# Mutations in a minibinder against a bacterial arsenical resistance operon repressor

The target was a bacterial arsenical resistance operon repressor, a DNA-binding protein that regulates genes for arsenic detoxification.

Target sequence: MEQFAQIFKSLSDPIRLRIVMLLQNEGELCVCDLMAVLGLPQSTVSRHLAYLKRNGWVSDRRQGIWMKYRVSSDCSPLCTDLMKSLLRHAAESHEAERDRSSLESFLKAKSRPCQ

Starting design, a helical minibinder of 75 residues: GDDEEMFAYEAINRLIYQLAMAPDGPKELTEEAIEAFIEKMKKHDKDFDEKKFKKILEENWDEVKEAYKEMRANQ

Predicted complex (target, then binder):
């Protein structure tokens, strides 16, 4: 039961919910992309990413000096089902639409040093 | 392990981004700015491995300098 409790605990934070939705929708992002959309200090975003990685929601890879983050392809069946439910129910929210629009604008304006 | 390397690259990305996006940030990364960043990390992050950070920074210094200059110029 501890493993399942940790999966739910991982999503019991509005910032972490927004992070996983942004990553799922875009595929891969760096910490600077998330900072720009979320409007949060880097230390806050990085702490949430490390937490999500430790709990199996997020994986990373390195592209040159840049760390890229994505929703883990090795996420458990419960993780996968929760993500599907989250996307289904939260995609209609104004906050999710605002985050998606903000990310699109940021990525278009950026010269893409994190890509 | 892998987390130590991830944290080091993440800290390098934070160094570049924080300084390049600051209104007062230097045109090029200076040793003083890097040391100030290291001291802040040591105070606020118990997991920060200064030795690993410096090693990876040195190994990638040319790319870090160029990435900083590019991001700063796009400010």
């Amino acid at each position: 039961m501890e493993q399942f409790a940790q999966i739910f605990k991982s999503l019991s934070d509005p910032i972490r919910l927004r992070i996983v939705m942004l990553l799922q929708n875009e595929g891969e992002l760096c910490v600077c992309d998330l900072m720009a959309v979320l409007g949060l200090p880097q230390s806050t975003v990085s702490r949430h990413l490390a937490y999500l990685k430790r709990n199996g929601w997020v994986s990373d890879r390195r592209q040159g000096i840049w760390m890229k983050y994505r929703v883990s392809s090795d996420c458990s069946p419960l993780c996968t089902d929760l993500m599907k439910s989250l996307l289904r129910h939260a995609a209609e929210s104004h906050e999710a639409e605002r985050d998606r629009s903000s990310l699109e604008s940021f990525l278009k304006a950026k010269s893409r040093p994190c890509q | 392990g892998d987390d130590e390397e991830m944290f080091a690259y993440e800290a390098i990305n934070r160094l570049i981004y924080q300084l390049a996006m600051a209104p007062d940030g230097p045109k090029e990364l200076t040793e003083e700015a890097i040391e100030a960043f290291i001291e802040k990390m040591k105070k606020h992050d118990k997991d920060f491995d200064e030795k690993k950070f410096k090693k990876i920074l040195e190994e990638n210094w040319d790319e870090v300098k160029e990435a900083y200059k590019e991001m700063r110029a796009n400010q």

The site combined a helical surface, including target Q42, S43, S46 and A50, with the strands and loop running from R62 to Y69. The binder's first helix lay across both parts, while its third helix met target I65 and W66. All structures and binding effects described here are model predictions, and experiments might show something different.

## K27E

Compared with the starting design, K27E was predicted to be harmless but brought no gain. Neither side chain at this binder loop position kept steady contact with the target, which probably explains why reversing the charge mattered so little. The starting design remained the running best.

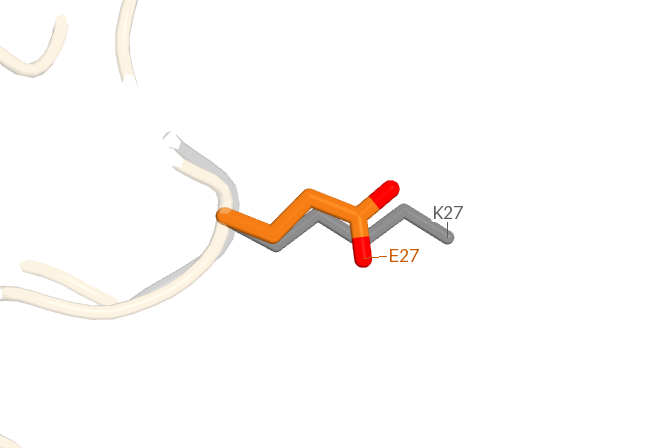
K27E, with the old side chain gray and the new one orange; target residues, blue in other close-ups, are too distant to be drawn. Only one of the repeated predictions is pictured each time, with dashes for its possible hydrogen bonds; the discussion ignores those that don't recur across predictions.

## I16W

The I16W variant was predicted to bind far more weakly. Isoleucine on the first helix had rested against target W66, whereas the tryptophan variant could not be placed reliably. The large indole may have needed more room than this spot offered.

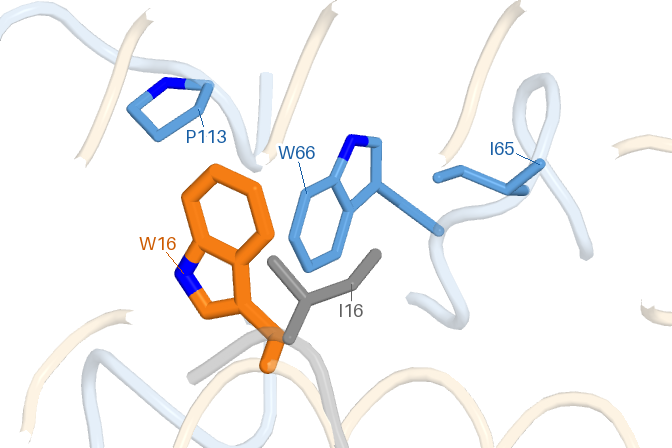
I16W laid onto the earlier pose, with target I65, W66 and P113.

## I16R

The calculation strongly disfavored I16R, which yielded no dependable binding arrangement. Arginine put a long, charged side chain where a compact hydrophobic one had met target W66, and partly burying that charge may have been costly.

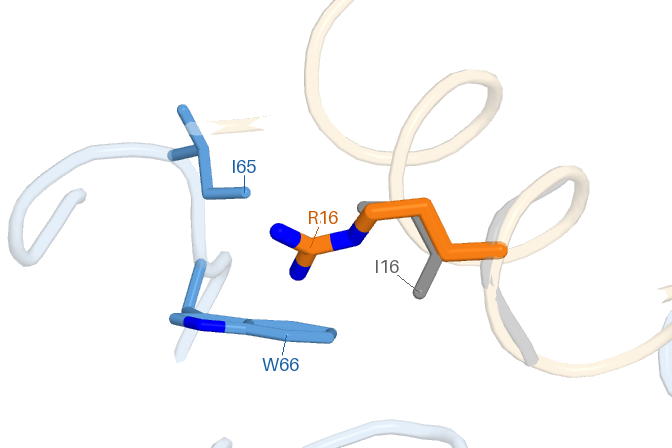
I16R laid onto the earlier pose, beside target I65 and W66.

## M6L+Y9K

Together, M6L+Y9K left predicted binding about the same. On the first helix, position 6 traded contact with target K53 for M67. Binder Y9 had hydrogen-bonded to target R62 and lain against R62, I65 and M67; lysine kept only the M67 contact and brought a like charge near R62. New contacts from binder F7 to target Q42 and S43, including a backbone hydrogen bond to Q42, may have compensated.

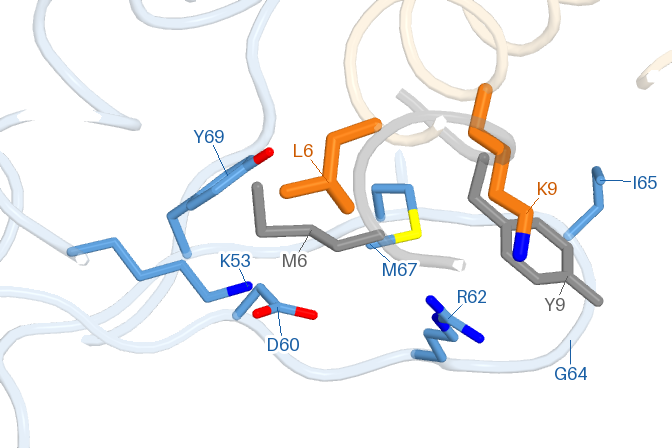
M6L+Y9K, with target residues including K53, R62, I65 and M67.

## E10L

E10L was predicted to bind neither better nor worse. Glutamate on the first helix had touched target S46 and hydrogen-bonded to Y69, while leucine leaned on target M67. The hydrophobic contact appeared to be a roughly even exchange for the polar ones.

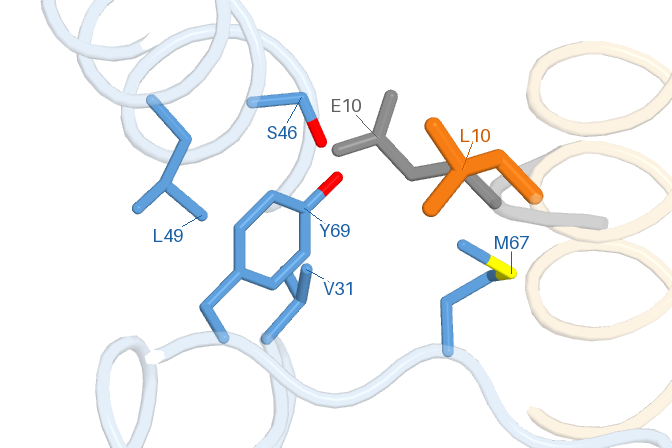
E10L among target V31, S46, L49, M67 and Y69.

## E10L+E63V

The calculation had no real preference between E10L+E63V and the running best. Leucine again met target M67. On the third helix, valine retained contact with target I65 but lost the glutamate's contact with G64 and its hydrogen bond to the I65 backbone. The binder also shifted, and its Y9 lost the hydrogen bond to target R62. The contacts did not explain why these losses cost so little.

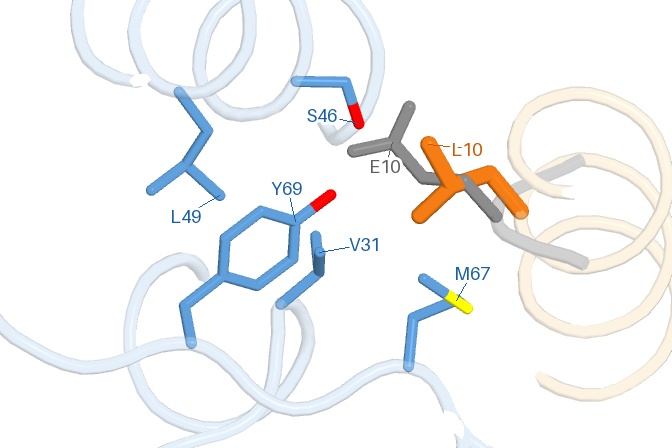
E10L in the E10L+E63V variant, with target S46, M67 and Y69 among its neighbors.

## E63S

E63S was predicted to be harmless, though no improvement. The short serine only grazed target I65 and made no hydrogen bond to its backbone. Binder Y17 also lost contact with target C32, and binder V64 with target I65. The glutamate's hold on the target loop seemed dispensable.

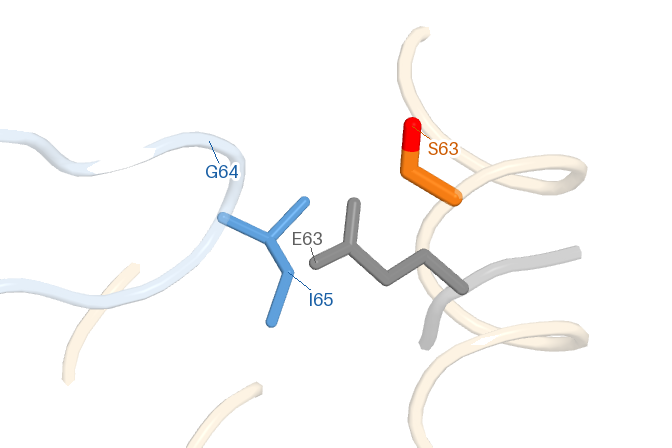
E63S beside target G64 and I65.

## E10L+V64E

The pair E10L+V64E was predicted to bind far worse, and its position on the target was uncertain. Because E10L alone had been neutral, suspicion fell on V64E, by itself or in combination. Valine on the third helix had lain against target I65, a hydrophobic side chain that would offer a carboxylate nothing in return for shedding water.

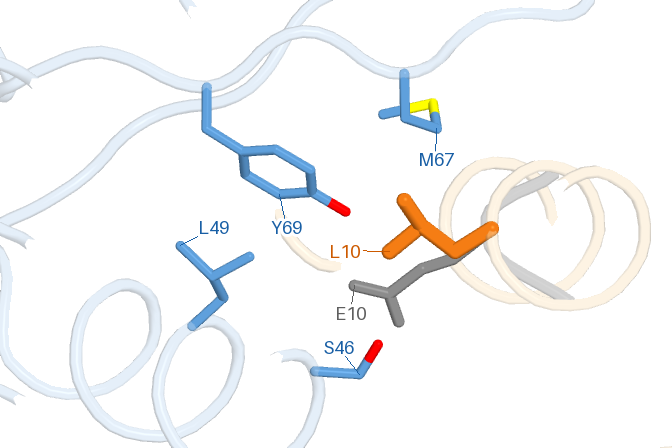
E10L in the E10L+V64E variant, laid onto the earlier pose with target S46, L49, M67 and Y69.

## Y9K+Q18A

Y9K+Q18A was predicted to be very harmful, and no trustworthy complex emerged. The variant removed the tyrosine that had engaged target R62, I65 and M67, along with a first-helix glutamine that only brushed target Q42. Repulsion between lysine and target R62 may have contributed, but Y9K had been tolerated alongside M6L, so neither mutation could be blamed alone.

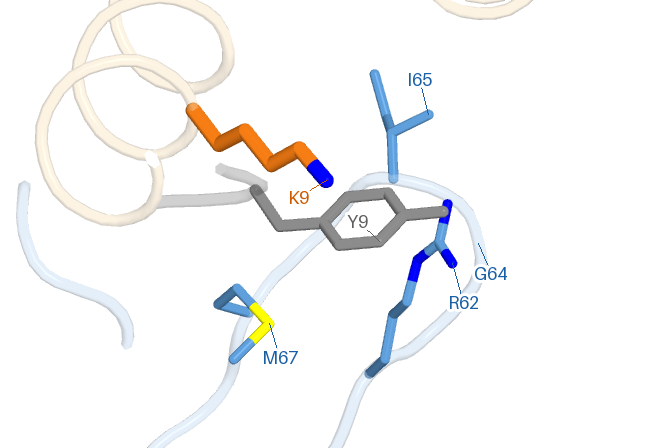
Y9K in the Y9K+Q18A variant, with target R62, G64, I65 and M67.

## M71L

Predicted binding was essentially unchanged by M71L. Methionine on the third helix had touched target W66, and leucine met target R112 instead. One contact may simply have stood in for the other.

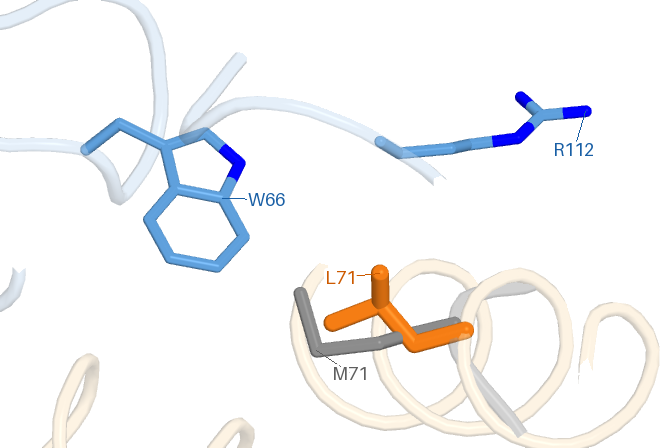
M71L, with the old binder laid onto the new pose, near target W66 and R112.

## I16F

I16F was neither favored nor disfavored by the calculation. Phenylalanine kept the contact with target W66 and added I65. Elsewhere, binder M21 reached target S111 and P113, while binder Y17 lost target C32. Position 16 thus appeared to accept a hydrophobic ring smaller than tryptophan's, although the added contacts brought no benefit.

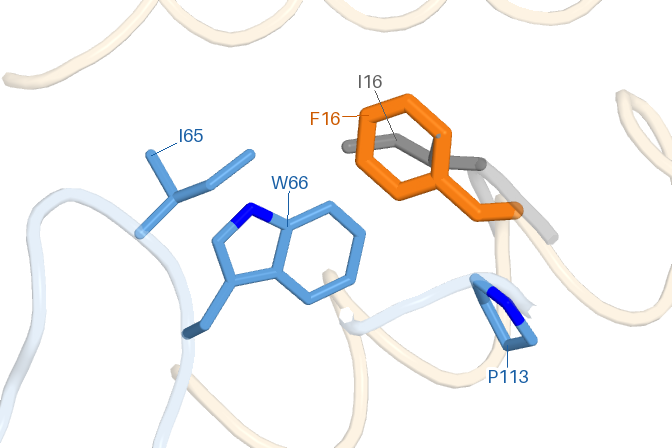
I16F, with the old binder laid onto the new pose, near target I65, W66 and P113.

## N13M

With N13M, the design was predicted to bind more weakly. Asparagine on the first helix had hydrogen-bonded to the backbone of target I65 and M67 while resting against W66. Methionine touched W66 and M67 but lacked the amide for those bonds, the likely reason for the decline. Binder M71 also lost target W66, while binder N74 settled against target S111.

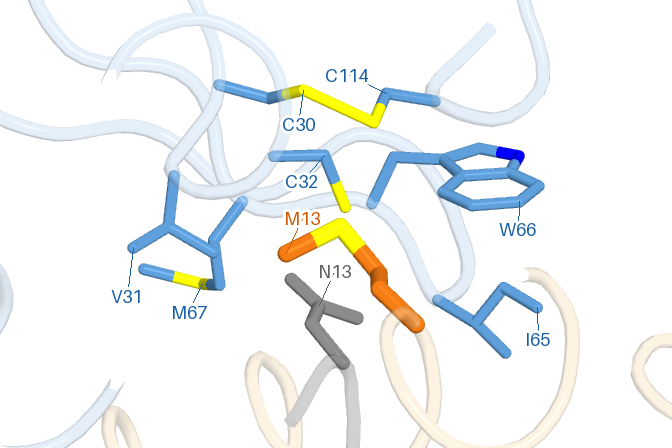
N13M, with target residues including C32, I65, W66 and M67.

## E63D

The E63D variant was predicted to bind about as well as the running best. Aspartate kept the charge but, being shorter, lost the backbone hydrogen bond and scarcely reached target I65. As with serine and valine, this suggested that the bond contributed little.

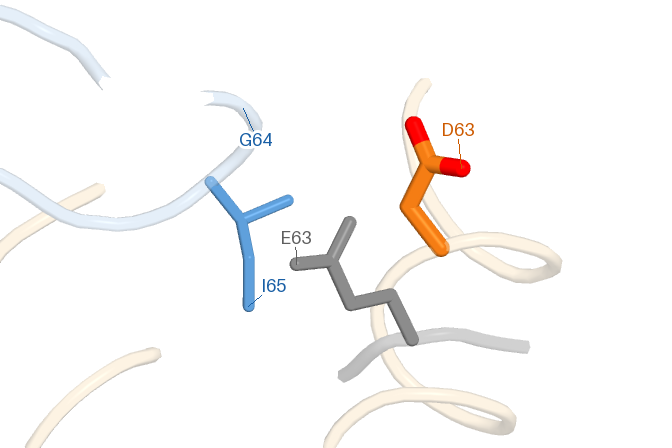
E63D next to target G64 and I65.

## N13Y

N13Y was disfavored by the calculation, and the binder's placement became unreliable. A bulky tyrosine probably could not reproduce the small amide's hydrogen bonds to the backbone of target I65 and M67, consistent with the methionine result.

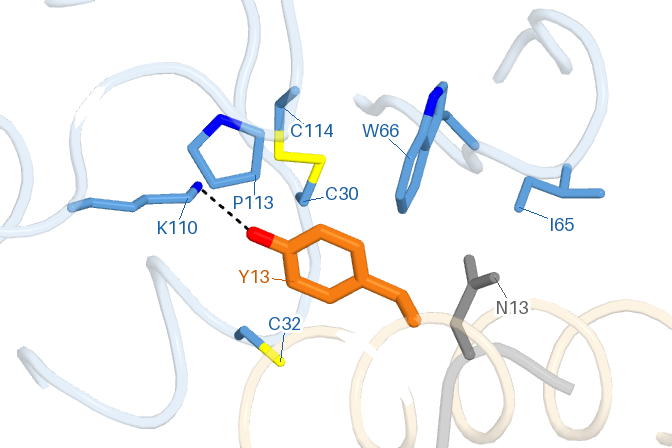
N13Y, with target residues including C32, I65, W66 and P113.

## N13G+E63F

Much weaker binding was predicted for N13G+E63F, which had no well-defined bound arrangement. Glycine removed the side chain that bonded to the target backbone and may also have loosened the first helix. Earlier variants made position 13 the likelier cause, but phenylalanine was never tried alone at 63, so the two effects could not be separated.

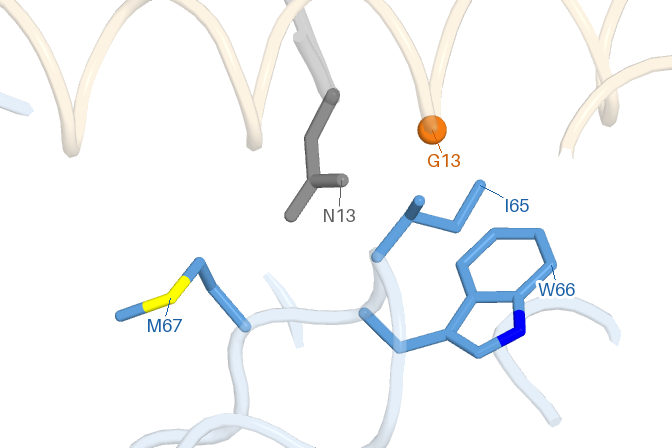
N13G in the N13G+E63F variant, with target I65, W66 and M67.

## E10N

E10N was predicted to bind far more tightly and replaced the starting design as the running best. Asparagine kept the hydrogen bond to target Y69, added one to S46, and nestled against V31, Q42 and Y69. Binder F7 gained contact with target R47, and binder D45 touched and hydrogen-bonded to target S43.

A short, neutral amide can both donate and accept hydrogen bonds, and it is easier to bury than a carboxylate. Since leucine had removed the charge without benefit, the gain probably depended on this polar fit.

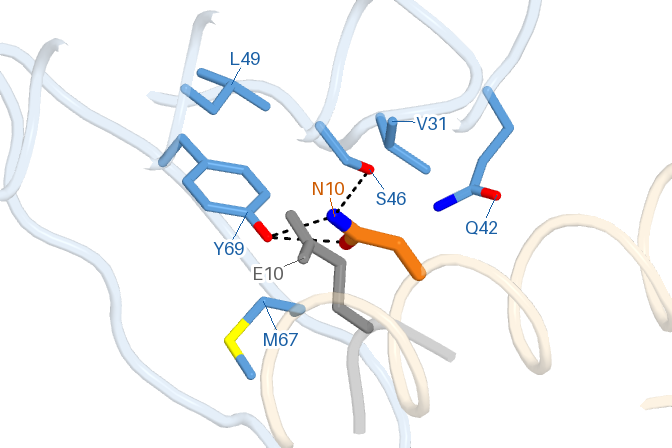
E10N among target V31, Q42, S46, L49, M67 and Y69.

## A11E

Added to the E10N design, A11E was predicted to be helpful and was carried forward. Both alanine and glutamate at this first-helix position made only glancing contact with target Q42. Binder A67 gained contact with target I65, but binder D45 lost its interactions with target S43, and binder D47 lost a salt bridge to target R47. These changes offered no clear explanation for the improvement.

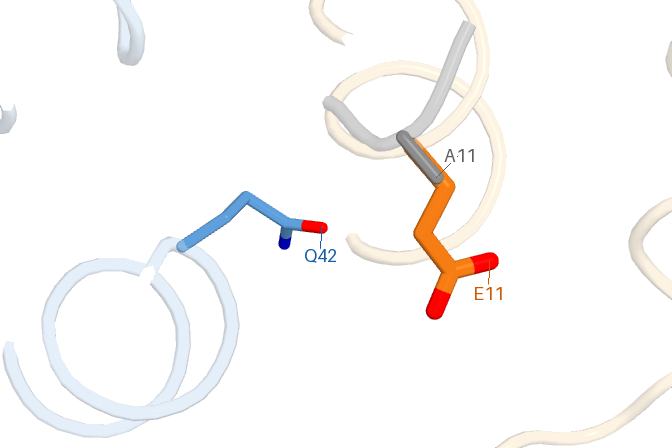
A11E near target Q42.

## R14T+M41E

R14T+M41E was predicted to bind better than the E10N+A11E design and became the running best. Threonine on the first helix preserved the arginine's contacts with target M35 and Q42. On the second helix, glutamate hydrogen-bonded to target Q42, which methionine had only skimmed. Binder D45 regained contact with target S43 and formed a salt bridge with target R47, while binder F7 lost target R47 and binder A67 lost target I65.

The new polar interactions may have helped, as may a more negative binder surface near target R47. Neither mutation was tried alone, so the credit belonged to the pair.

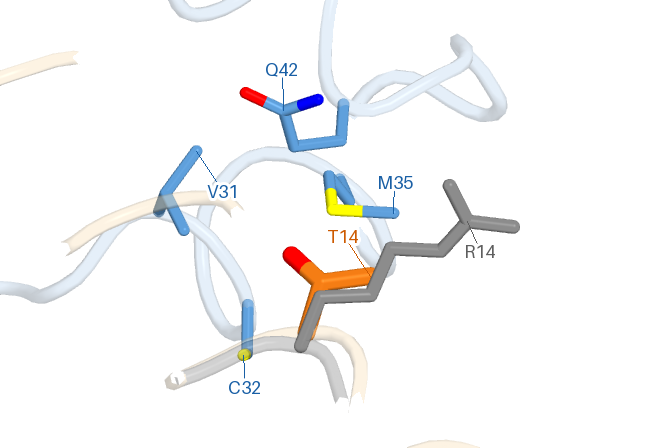
R14T in the R14T+M41E variant, with target V31, C32, M35 and Q42.

## E10N+A11E+R14T+M41E

The best design overall carried E10N+A11E+R14T+M41E. It was predicted to bind far better than the start, and its interface was modelled with confidence.

Final sequence: GDDEEMFAYNEINTLIYQLAMAPDGPKELTEEAIEAFIEKEKKHDKDFDEKKFKKILEENWDEVKEAYKEMRANQ

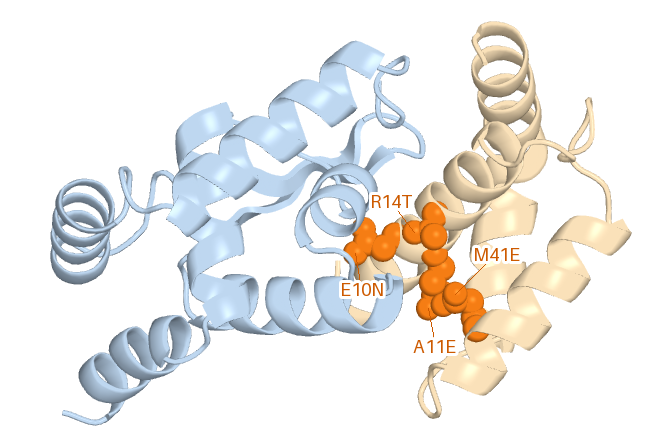
The whole final complex, with the target pale blue, the binder pale orange and the side chains that differ from the start as orange spheres.

## What the predictions favored for this target

The predictions favored small amides at the center of the binder's first helix: N10 to hydrogen-bond with target S46 and Y69, and N13 to engage the backbone of target I65 and M67. Glutamate and leucine were much poorer choices at 10, and every variant that replaced N13 was disfavored.

Around target I65 and W66, the calculation preferred hydrophobic side chains of moderate size: isoleucine or phenylalanine at binder position 16, and valine at 64. Binder Y9 covered target R62, I65 and M67, and lysine there was tolerated in only one of two pairings. Toward target Q42, binder T14 and E41 were favored as a pair, and E11 for reasons that remained unclear. Binder positions 27, 63 and 71 accepted every single mutation tried, without gain.

The main things to avoid, by these predictions, were losing the amide at binder position 13, placing tryptophan or arginine at 16, and probably putting a negative charge at 64 against target I65.